# Shaping a minibinder against a Microcystis protease

The target is a retroviral-like aspartic protease from Microcystis, possibly a single domain of the protein.

Target sequence: MYQFGNLQSEEYACPEVSIVIYNPLDDYKGDTQGEKVNAIVDTGAEMTVVPQSTINALRRRSINEFETYPIIMENADGSTVICDVYRLCVRLIESEESESNGQENLQINSIEKEIDIISLPNKEYALIGRDFLDLYKVVFNFTNKVWGFCDETNCQIS

Starting binder sequence: SRRLRRLVRRMASLLIRSMSFHGIAESELLEVSVARASDGSRVLDGRFAPSALAHPRKKRVDDELMPPLREQFARRLAALEAADDD

Predicted complex (target, then binder):
């Protein structure tokens, strides 16, 4: 279970999660070789976006070159810019609760996907778009400011 | 030459993703190969179906997306050739 937060807006909290991005071409060692960044969940976005600074930091530790290709993006004013798209793995950092209080906590399985990620300058956090979310049932509780993934047998979050 | 063929296949995959983002179907790209530019350098070349040549976005692919892809190919080819010399 994940929390809402104020990365985007102090007035209106939105669903947030920390993620790791890593180059799948480098090896099989997991998240110790990736770059961590905070993200919002953005159902209005078709594609996942990460800060260029995060890509730059990952590149400094990457063994292999990134798989990347250019696209043309249109700004709101109608002007165009060429952006780079990177084929990387995105993994959500698991939310675990300790059993220290005698409560059993259900650990959500690791959630990750290899996707094409748009890199943008002047961003400080990532946006997780529908390209990531479309494989999952996602539940948002705006009253309690929590969100999460559910399986086919339990789609309720309290 | 095996390394070059792998590089060409990777570049073809990148070109397909780039052009598909802009609505040109994968089937419109008939072949990706290495050609010689007028200065003798080797460049990435894509052969498209006649239907793609009339596609309204084809000119943008050629003018705006192919140059950075060719630049990436040139960089990777140079690295490949440098490794062979050592």
């Amino acid at each position: 279970m994940y929390q809402f937060g104020n990365l985007q807006s102090e007035e209106y909290a939105c669903p947030e999660v920390s993620i790791v991005i890593y180059n799948p071409l480098d090896d099989y060692k997991g998240d110790t070789q990736g770059e961590k960044v905070n993200a919002i969940v953005d159902t209005g976005a078709e594609m996942t976006v990460v800060p260029q600074s995060t890509i730059n930091a990952l590149r400094r530790r990457s063994i292999n070159e990134f798989e990347t290709y250019p696209i043309i993006m249109e700004n709101a004013d109608g002007s165009t810019v060429i952006c780079d798209v990177y084929r990387l793995c995105v993994r959500l950092i698991e939310s675990e609760e300790s059993e220290s209080n005698g409560q059993e906590n259900l650990q959500i399985n690791s959630i990750e996907k290899e996707i094409d990620i748009i890199s943008l300058p002047n961003k400080e956090y990532a946006l997780i778009g529908r390209d990531f979310l479309d494989l999952y049932k996602v539940v948002f509780n705006f009253t309690n400011k929590v969100w999460g993934f559910c399986d086919e047998t339990n789609c309720q979050i309290s | 030459s095996r390394r070059l063929r792998r590089l060409v296949r990777r570049m073809a995959s990148l070109l397909i993703r780039s052009m598909s983002f802009h609505g040109i179907a994968e089937s419109e790209l008939l072949e990706v190969s290495v050609a010689r530019a007028s200065d003798g350098s080797r460049v990435l070349d894509g052969r498209f179906a006649p239907s793609a040549l009339a596609h309204p976005r084809k000119k943008r692919v050629d003018d705006e997306l192919m140059p950075p892809l060719r630049e990436q190919f040139a960089r990777r080819l140079a690295a490949l050739e440098a490794a062979d010399d050592d």

Every structure and verdict here comes from computation, and no affinity has been measured.

## Along the binder's helices

True or false: Gln72Phe, in helix 3 of the starting binder, would be predicted to cost some binding to the target.

Result: True, predicted binding is lost. Gln72 forms a hydrogen bond with the backbone of the target's Thr68. Phenylalanine has no polar group to take over that job, and its ring finds no lasting contact. The binder's Arg60 gains a salt bridge to the target's Glu74, but packing on the target's Thr68 and Ile72 thins out. The starting design remains the baseline, the best design so far.

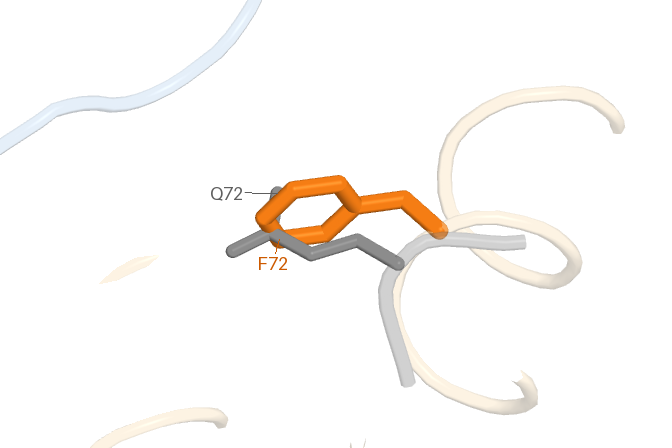
Gln72Phe, with the old binder laid onto the new pose and no target residue near enough to draw; in close-ups, the old side chain is gray, the new one orange and target residues blue. Throughout, dashed lines are the polar contacts of just the one model drawn; some don't hold up in repeat predictions, and the text doesn't count them.

What is your best estimate: does Leu69Ala, also in helix 3, strengthen, weaken or preserve binding?

Result: Weakens it greatly, by this estimate. Leu69 rests on the target's Pro70, and with alanine there the variant has no reliable predicted placement. A methyl group is probably too short to fill the space against the proline ring. The baseline keeps leucine.

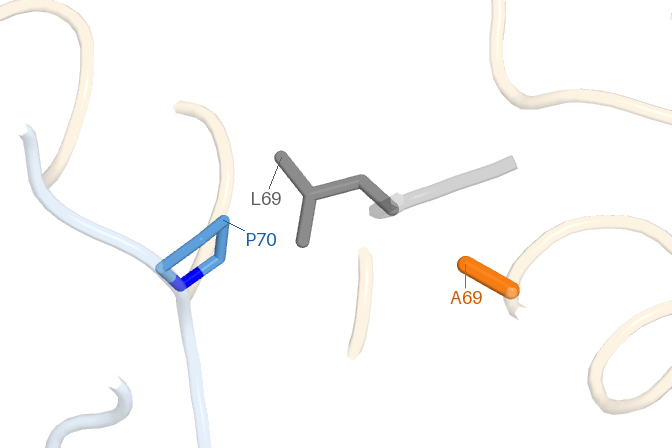
Leu69Ala laid onto the baseline's pose, beside the target's Pro70.

Which label would you give Ser13Ala, in helix 1: beneficial, detrimental or neutral?

Result: Neutral, in the prediction. Neither serine nor alanine stays in contact with the target, so the hydroxyl appears to contribute little. The mutation is not carried forward.

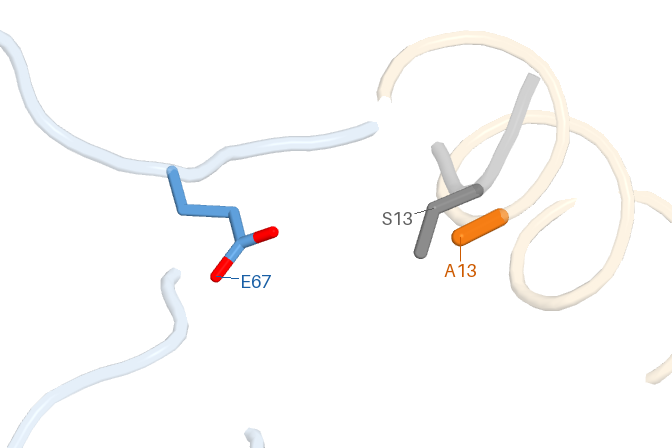
Ser13Ala, with the target's Glu67 nearby.

If you tried Glu64Leu in helix 3, what outcome for binding would you anticipate?

Result: Essentially no predicted change. Glutamate and leucine both lie against the target's Ile72, suggesting that glutamate's carbon stem already supplies the useful packing. The binder's Ser18 stops packing on the target's Tyr69, at no evident net cost. Glu64 stays.

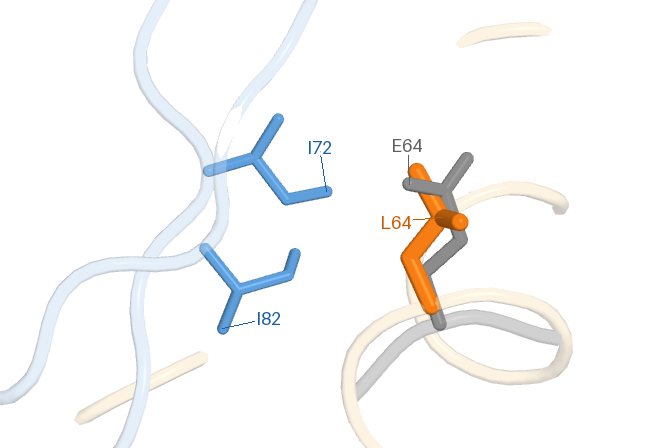
Glu64Leu beside the target's Ile72 and Ile82.

True or false: Ser20Arg in helix 1, together with Arg36Glu in strand 1, would be predicted to cost the binder some binding.

Result: False; it gains predicted binding. Neither position touches the target steadily, before or after. Elsewhere, the binder's Leu65 reaches the target's Ile82, and its Arg17 is no longer close to the like charge of the target's Arg87, while some helix 1 packing on the target's Thr68 and Tyr69 disappears. Any benefit is presumably indirect, and neither mutation can be credited alone. Both enter the new baseline.

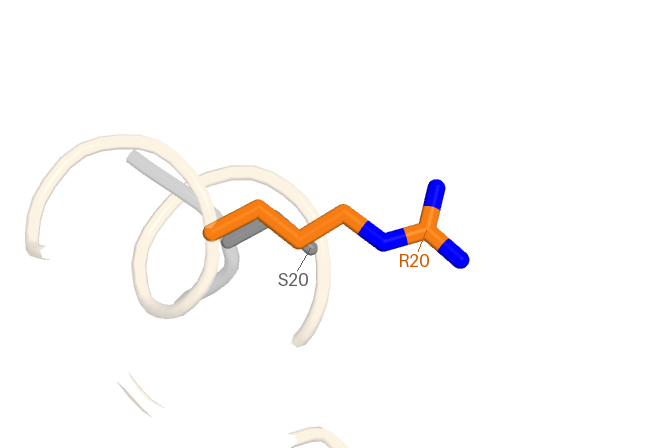
Ser20Arg, with no target residue close enough to be drawn.

## Helix 3 and the target's Pro70 to Ile72

Would you estimate that Glu64Gln strengthens, weakens or preserves binding?

Result: Weakens it, by this estimate. Glutamine keeps the packing on the target's Ile72 and adds a hydrogen bond to its Thr80, but the binder's Leu65 loses the target's Ile82. The new bond may not repay that loss. Removing the charge is an unlikely explanation by itself, since leucine is tolerated here in the starting design. The baseline stands.

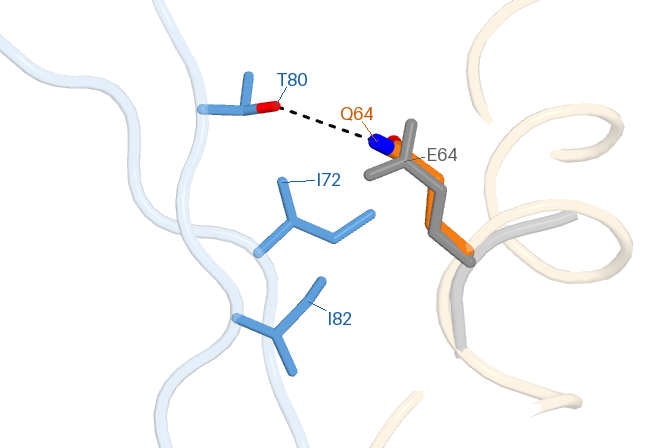
Glu64Gln among the target's Ile72, Thr80 and Ile82.

Is Leu65Thr, one residue further along, beneficial, detrimental or neutral?

Result: Strongly detrimental, as modelled. Leu65 sits against a nonpolar patch formed by the target's Pro70, Ile71, Ile72 and Ile82. With threonine, the complex can no longer be predicted with confidence. Threonine is shorter, partly polar and less suited to a helix, so it probably covers this patch poorly. Leucine stays.

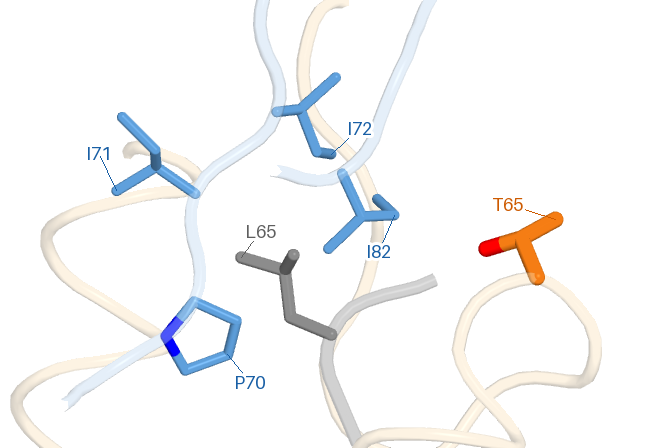
Leu65Thr laid onto the baseline's pose, with the target's Pro70, Ile71, Ile72 and Ile82.

What would you anticipate from Leu69Met, in the same helix?

Result: A decline in predicted binding. Methionine keeps leucine's contact with the target's Pro70 and also reaches its Tyr69. The binder's Ser18 regains that tyrosine, and its Arg17 pairs with the target's Asp116 while moving back near the target's Arg87. However, the binder's Leu65 again loses the target's Ile82. With alanine also faring poorly, position 69 seems to prefer leucine's particular size and shape. The baseline is unchanged.

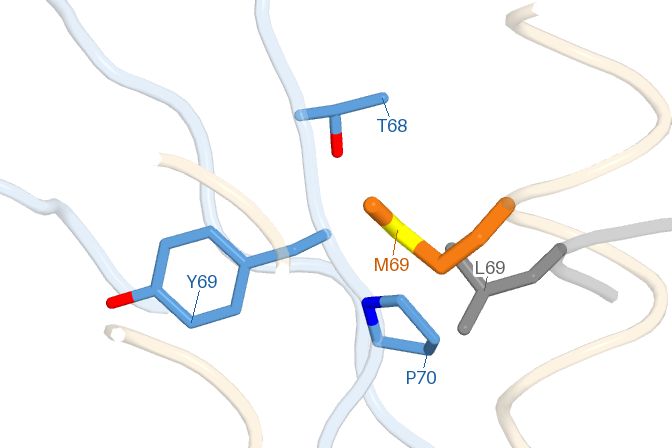
Leu69Met beside the target's Thr68, Tyr69 and Pro70.

True or false: Arg60Glu, a charge reversal in helix 3, would be predicted to cost some binding.

Result: False; predicted binding improves. Arg60 packs on the target's Ile72 and hydrogen bonds to its Thr80, whereas glutamate keeps only the packing. The binder's Arg10 and Leu14 pick up the target's Glu67 and Thr68, respectively. Against that, its His22 and Leu65 give up some isoleucine packing, and its Arg17 again nears the target's Arg87. These mixed changes do not explain the gain. Glu60 joins the baseline.

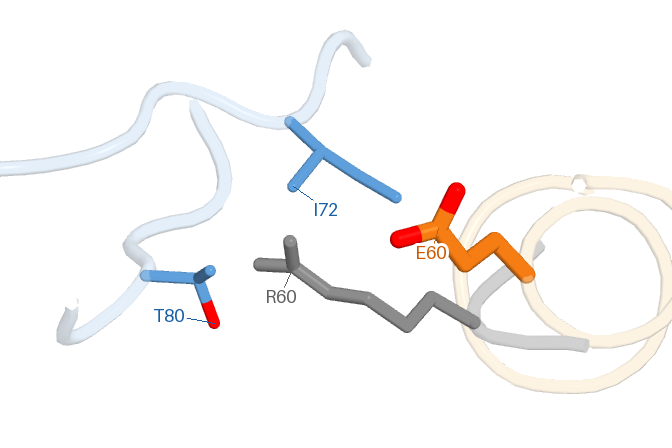
Arg60Glu beside the target's Ile72 and Thr80.

## Helix 1 and the target's Tyr69 to Ile72

By your best estimate, does Ser18Met in helix 1 strengthen, weaken or preserve binding?

Result: Strengthens it, by this estimate. In the baseline, Ser18 touches the target's Tyr69 and hydrogen bonds to the backbone of its Pro70. Methionine gives up the bond and packs against both rings. The binder's Leu65 recovers the target's Ile71 and Ile82, although its Glu64 loses packing and its Leu69 leaves the target's Pro70. A longer nonpolar side chain plausibly covers these rings better than a small polar one. Met18 is carried forward.

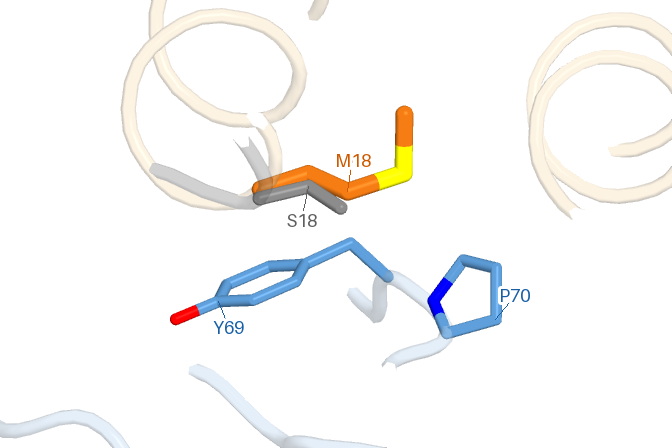
Ser18Met against the target's Tyr69 and Pro70.

How would you label His22Tyr in helix 1 combined with Ala49Ser in a loop: beneficial, detrimental or neutral?

Result: Detrimental, in the prediction. His22 packs on the target's Ile71 and hydrogen bonds to the backbone of its Ile72; tyrosine keeps only the bond. Position 49 makes no lasting target contact either way. The binder's Phe21 gains the target's Tyr69, but its Leu65 loses the target's Ile82 and its Gln72 loses a hydrogen bond to the target's Thr68. Neither mutation is kept.

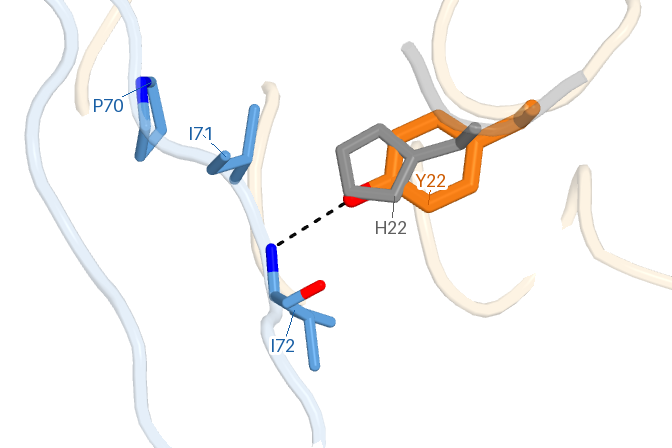
His22Tyr, from the double variant, beside the target's Pro70, Ile71 and Ile72.

What outcome would you anticipate from His22Tyr alone?

Result: A predicted decline. The same contacts with the target's Ile71, Ile82 and Thr68 disappear, so tyrosine is enough to cause a setback without Ala49Ser. Its larger ring may fit less snugly at the strand's edge and shift neighbouring contacts. The baseline keeps His22.

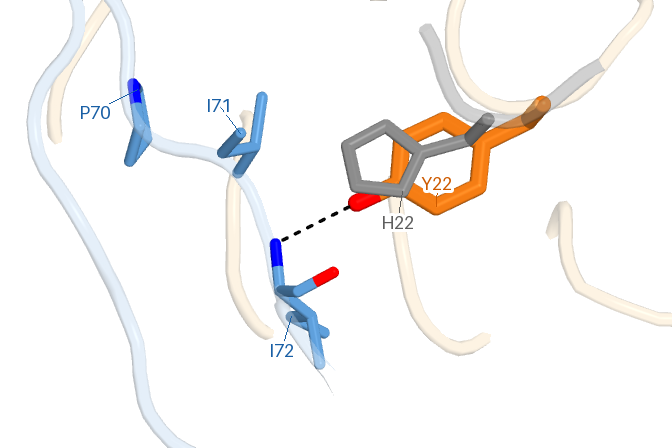
His22Tyr alone, with the target's Pro70, Ile71 and Ile72.

## Around the target's Glu67 and Asp116

True or false: Gln72Arg together with Arg76Lys, both in helix 3, would be predicted to cost some binding.

Result: True, and the predicted loss is large. Gln72 hydrogen bonds to both the backbone and the side chain of the target's Thr68, which arginine merely leans on. At position 76, a salt bridge to the target's Glu67 gives way to one with its Glu65. The binder's Arg10 and Leu69 also lose packing. The two effects cannot be separated, though Gln72Phe likewise points to the value of the glutamine's hydrogen bonding. The baseline stands.

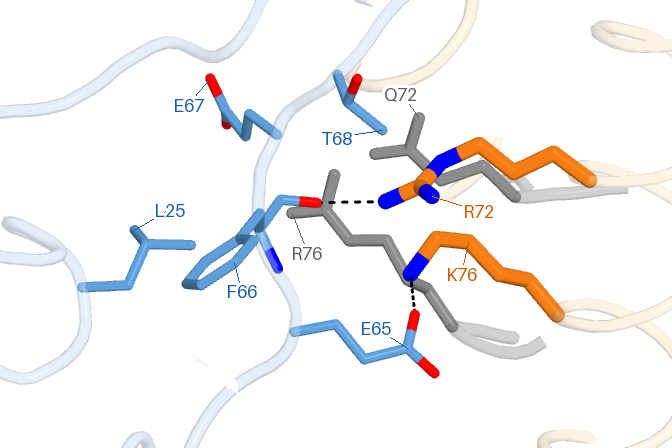
Gln72Arg and Arg76Lys with the target's Leu25, Glu65, Phe66, Glu67 and Thr68.

Do you expect Arg17Lys, in helix 1, to strengthen, weaken or preserve binding?

Result: Preserves it, by this estimate. Both side chains lie on the target's Tyr69 and form a salt bridge with its Asp116, despite the nearby positive charge of its Arg87. The binder's Gln72 loses a hydrogen bond to the target's Thr68 without evident penalty. A long stem with a positive tip seems sufficient at position 17, and the baseline retains arginine.

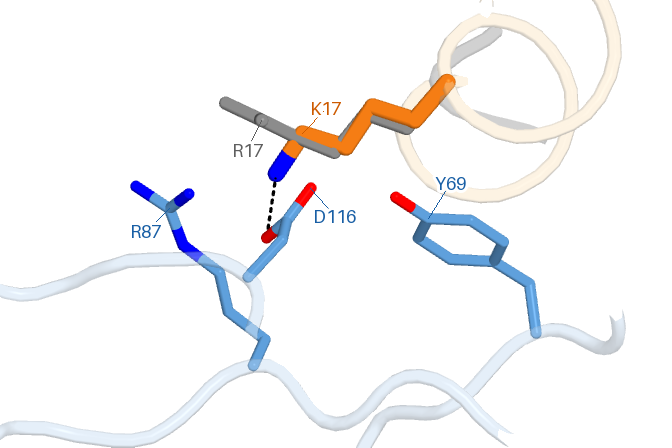
Arg17Lys among the target's Tyr69, Arg87 and Asp116.

Which label fits Arg17Tyr: beneficial, detrimental or neutral?

Result: Strongly detrimental, as modelled. No dependable binding arrangement emerges, so there are no new contacts to inspect. Tyrosine would remove the repulsion from the target's Arg87, but it cannot form the salt bridge to the target's Asp116 that arginine and lysine share, and its rigid ring may fit poorly. Arg17 stays.

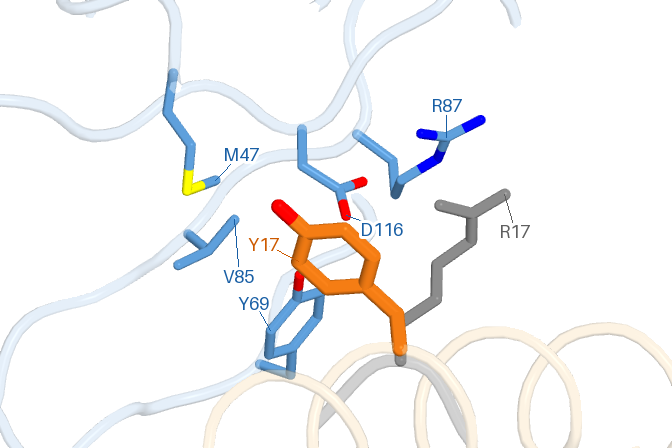
Arg17Tyr laid onto the baseline's pose, with the target's Met47, Tyr69, Val85, Arg87 and Asp116.

## Beside the target's Ile72

If you tried His22Ile in helix 1 with Glu60Trp in helix 3, what would you anticipate?

Result: A steep decline in predicted binding. Isoleucine only grazes the target's Ile72 and cannot make histidine's side-chain hydrogen bond. Tryptophan keeps glutamate's packing on that residue and extends to the target's Thr80, while the binder's Arg17, Leu65 and Gln72 all lose some contact. Losing histidine is a plausible cause, but neither mutation is tested alone. Neither is adopted.

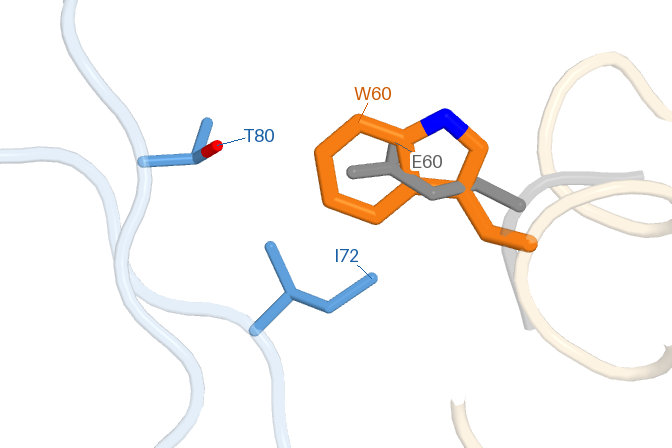
Glu60Trp beside the target's Ile72 and Thr80.

## What the target wants from a binder

The best design carries Ser18Met, Ser20Arg, Arg36Glu and Arg60Glu. It is predicted to bind far better than the starting design, with a confidently modelled interface.

Final binder sequence: SRRLRRLVRRMASLLIRMMRFHGIAESELLEVSVAEASDGSRVLDGRFAPSALAHPRKKEVDDELMPPLREQFARRLAALEAADDD

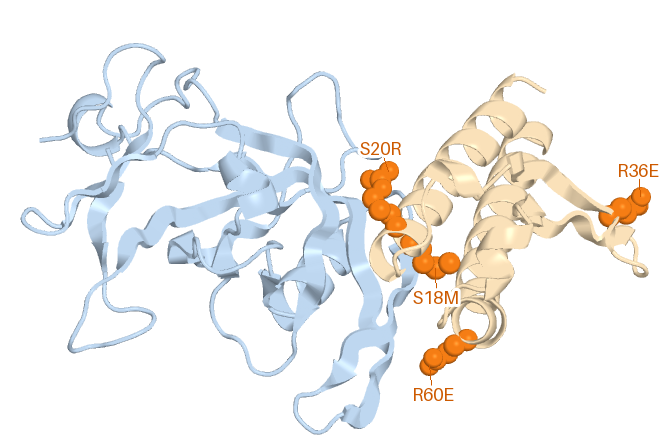
The final complex, with the target in pale blue, the binder in pale orange and side chains that differ from the start as orange spheres.

The predictions favor nonpolar cover for the target's Tyr69 to Ile72 and nearby Ile82. The binder supplies it with methionine at 18 and leucines at 65 and 69, supported by Phe21 and Pro68, which are not varied.

They also favor well-placed polar partners: histidine at binder position 22 for the backbone of the target's Ile72, glutamine at 72 for the target's Thr68, and arginine or lysine at 17 for the target's Asp116. The binder's Arg10, Arg75 and Arg76 pair with the target's Glu65 and Glu67, though none is tested singly. Glutamate at 60 and the Arg20 and Glu36 pair are favored for less clear reasons.

The predictions argue against shortening either leucine, putting methionine at 69 or glutamine at 64, and placing tyrosine at 17 or 22 or phenylalanine at 72. An added contact is no guarantee of better predicted binding, so judge each mutation by what happens across the whole interface.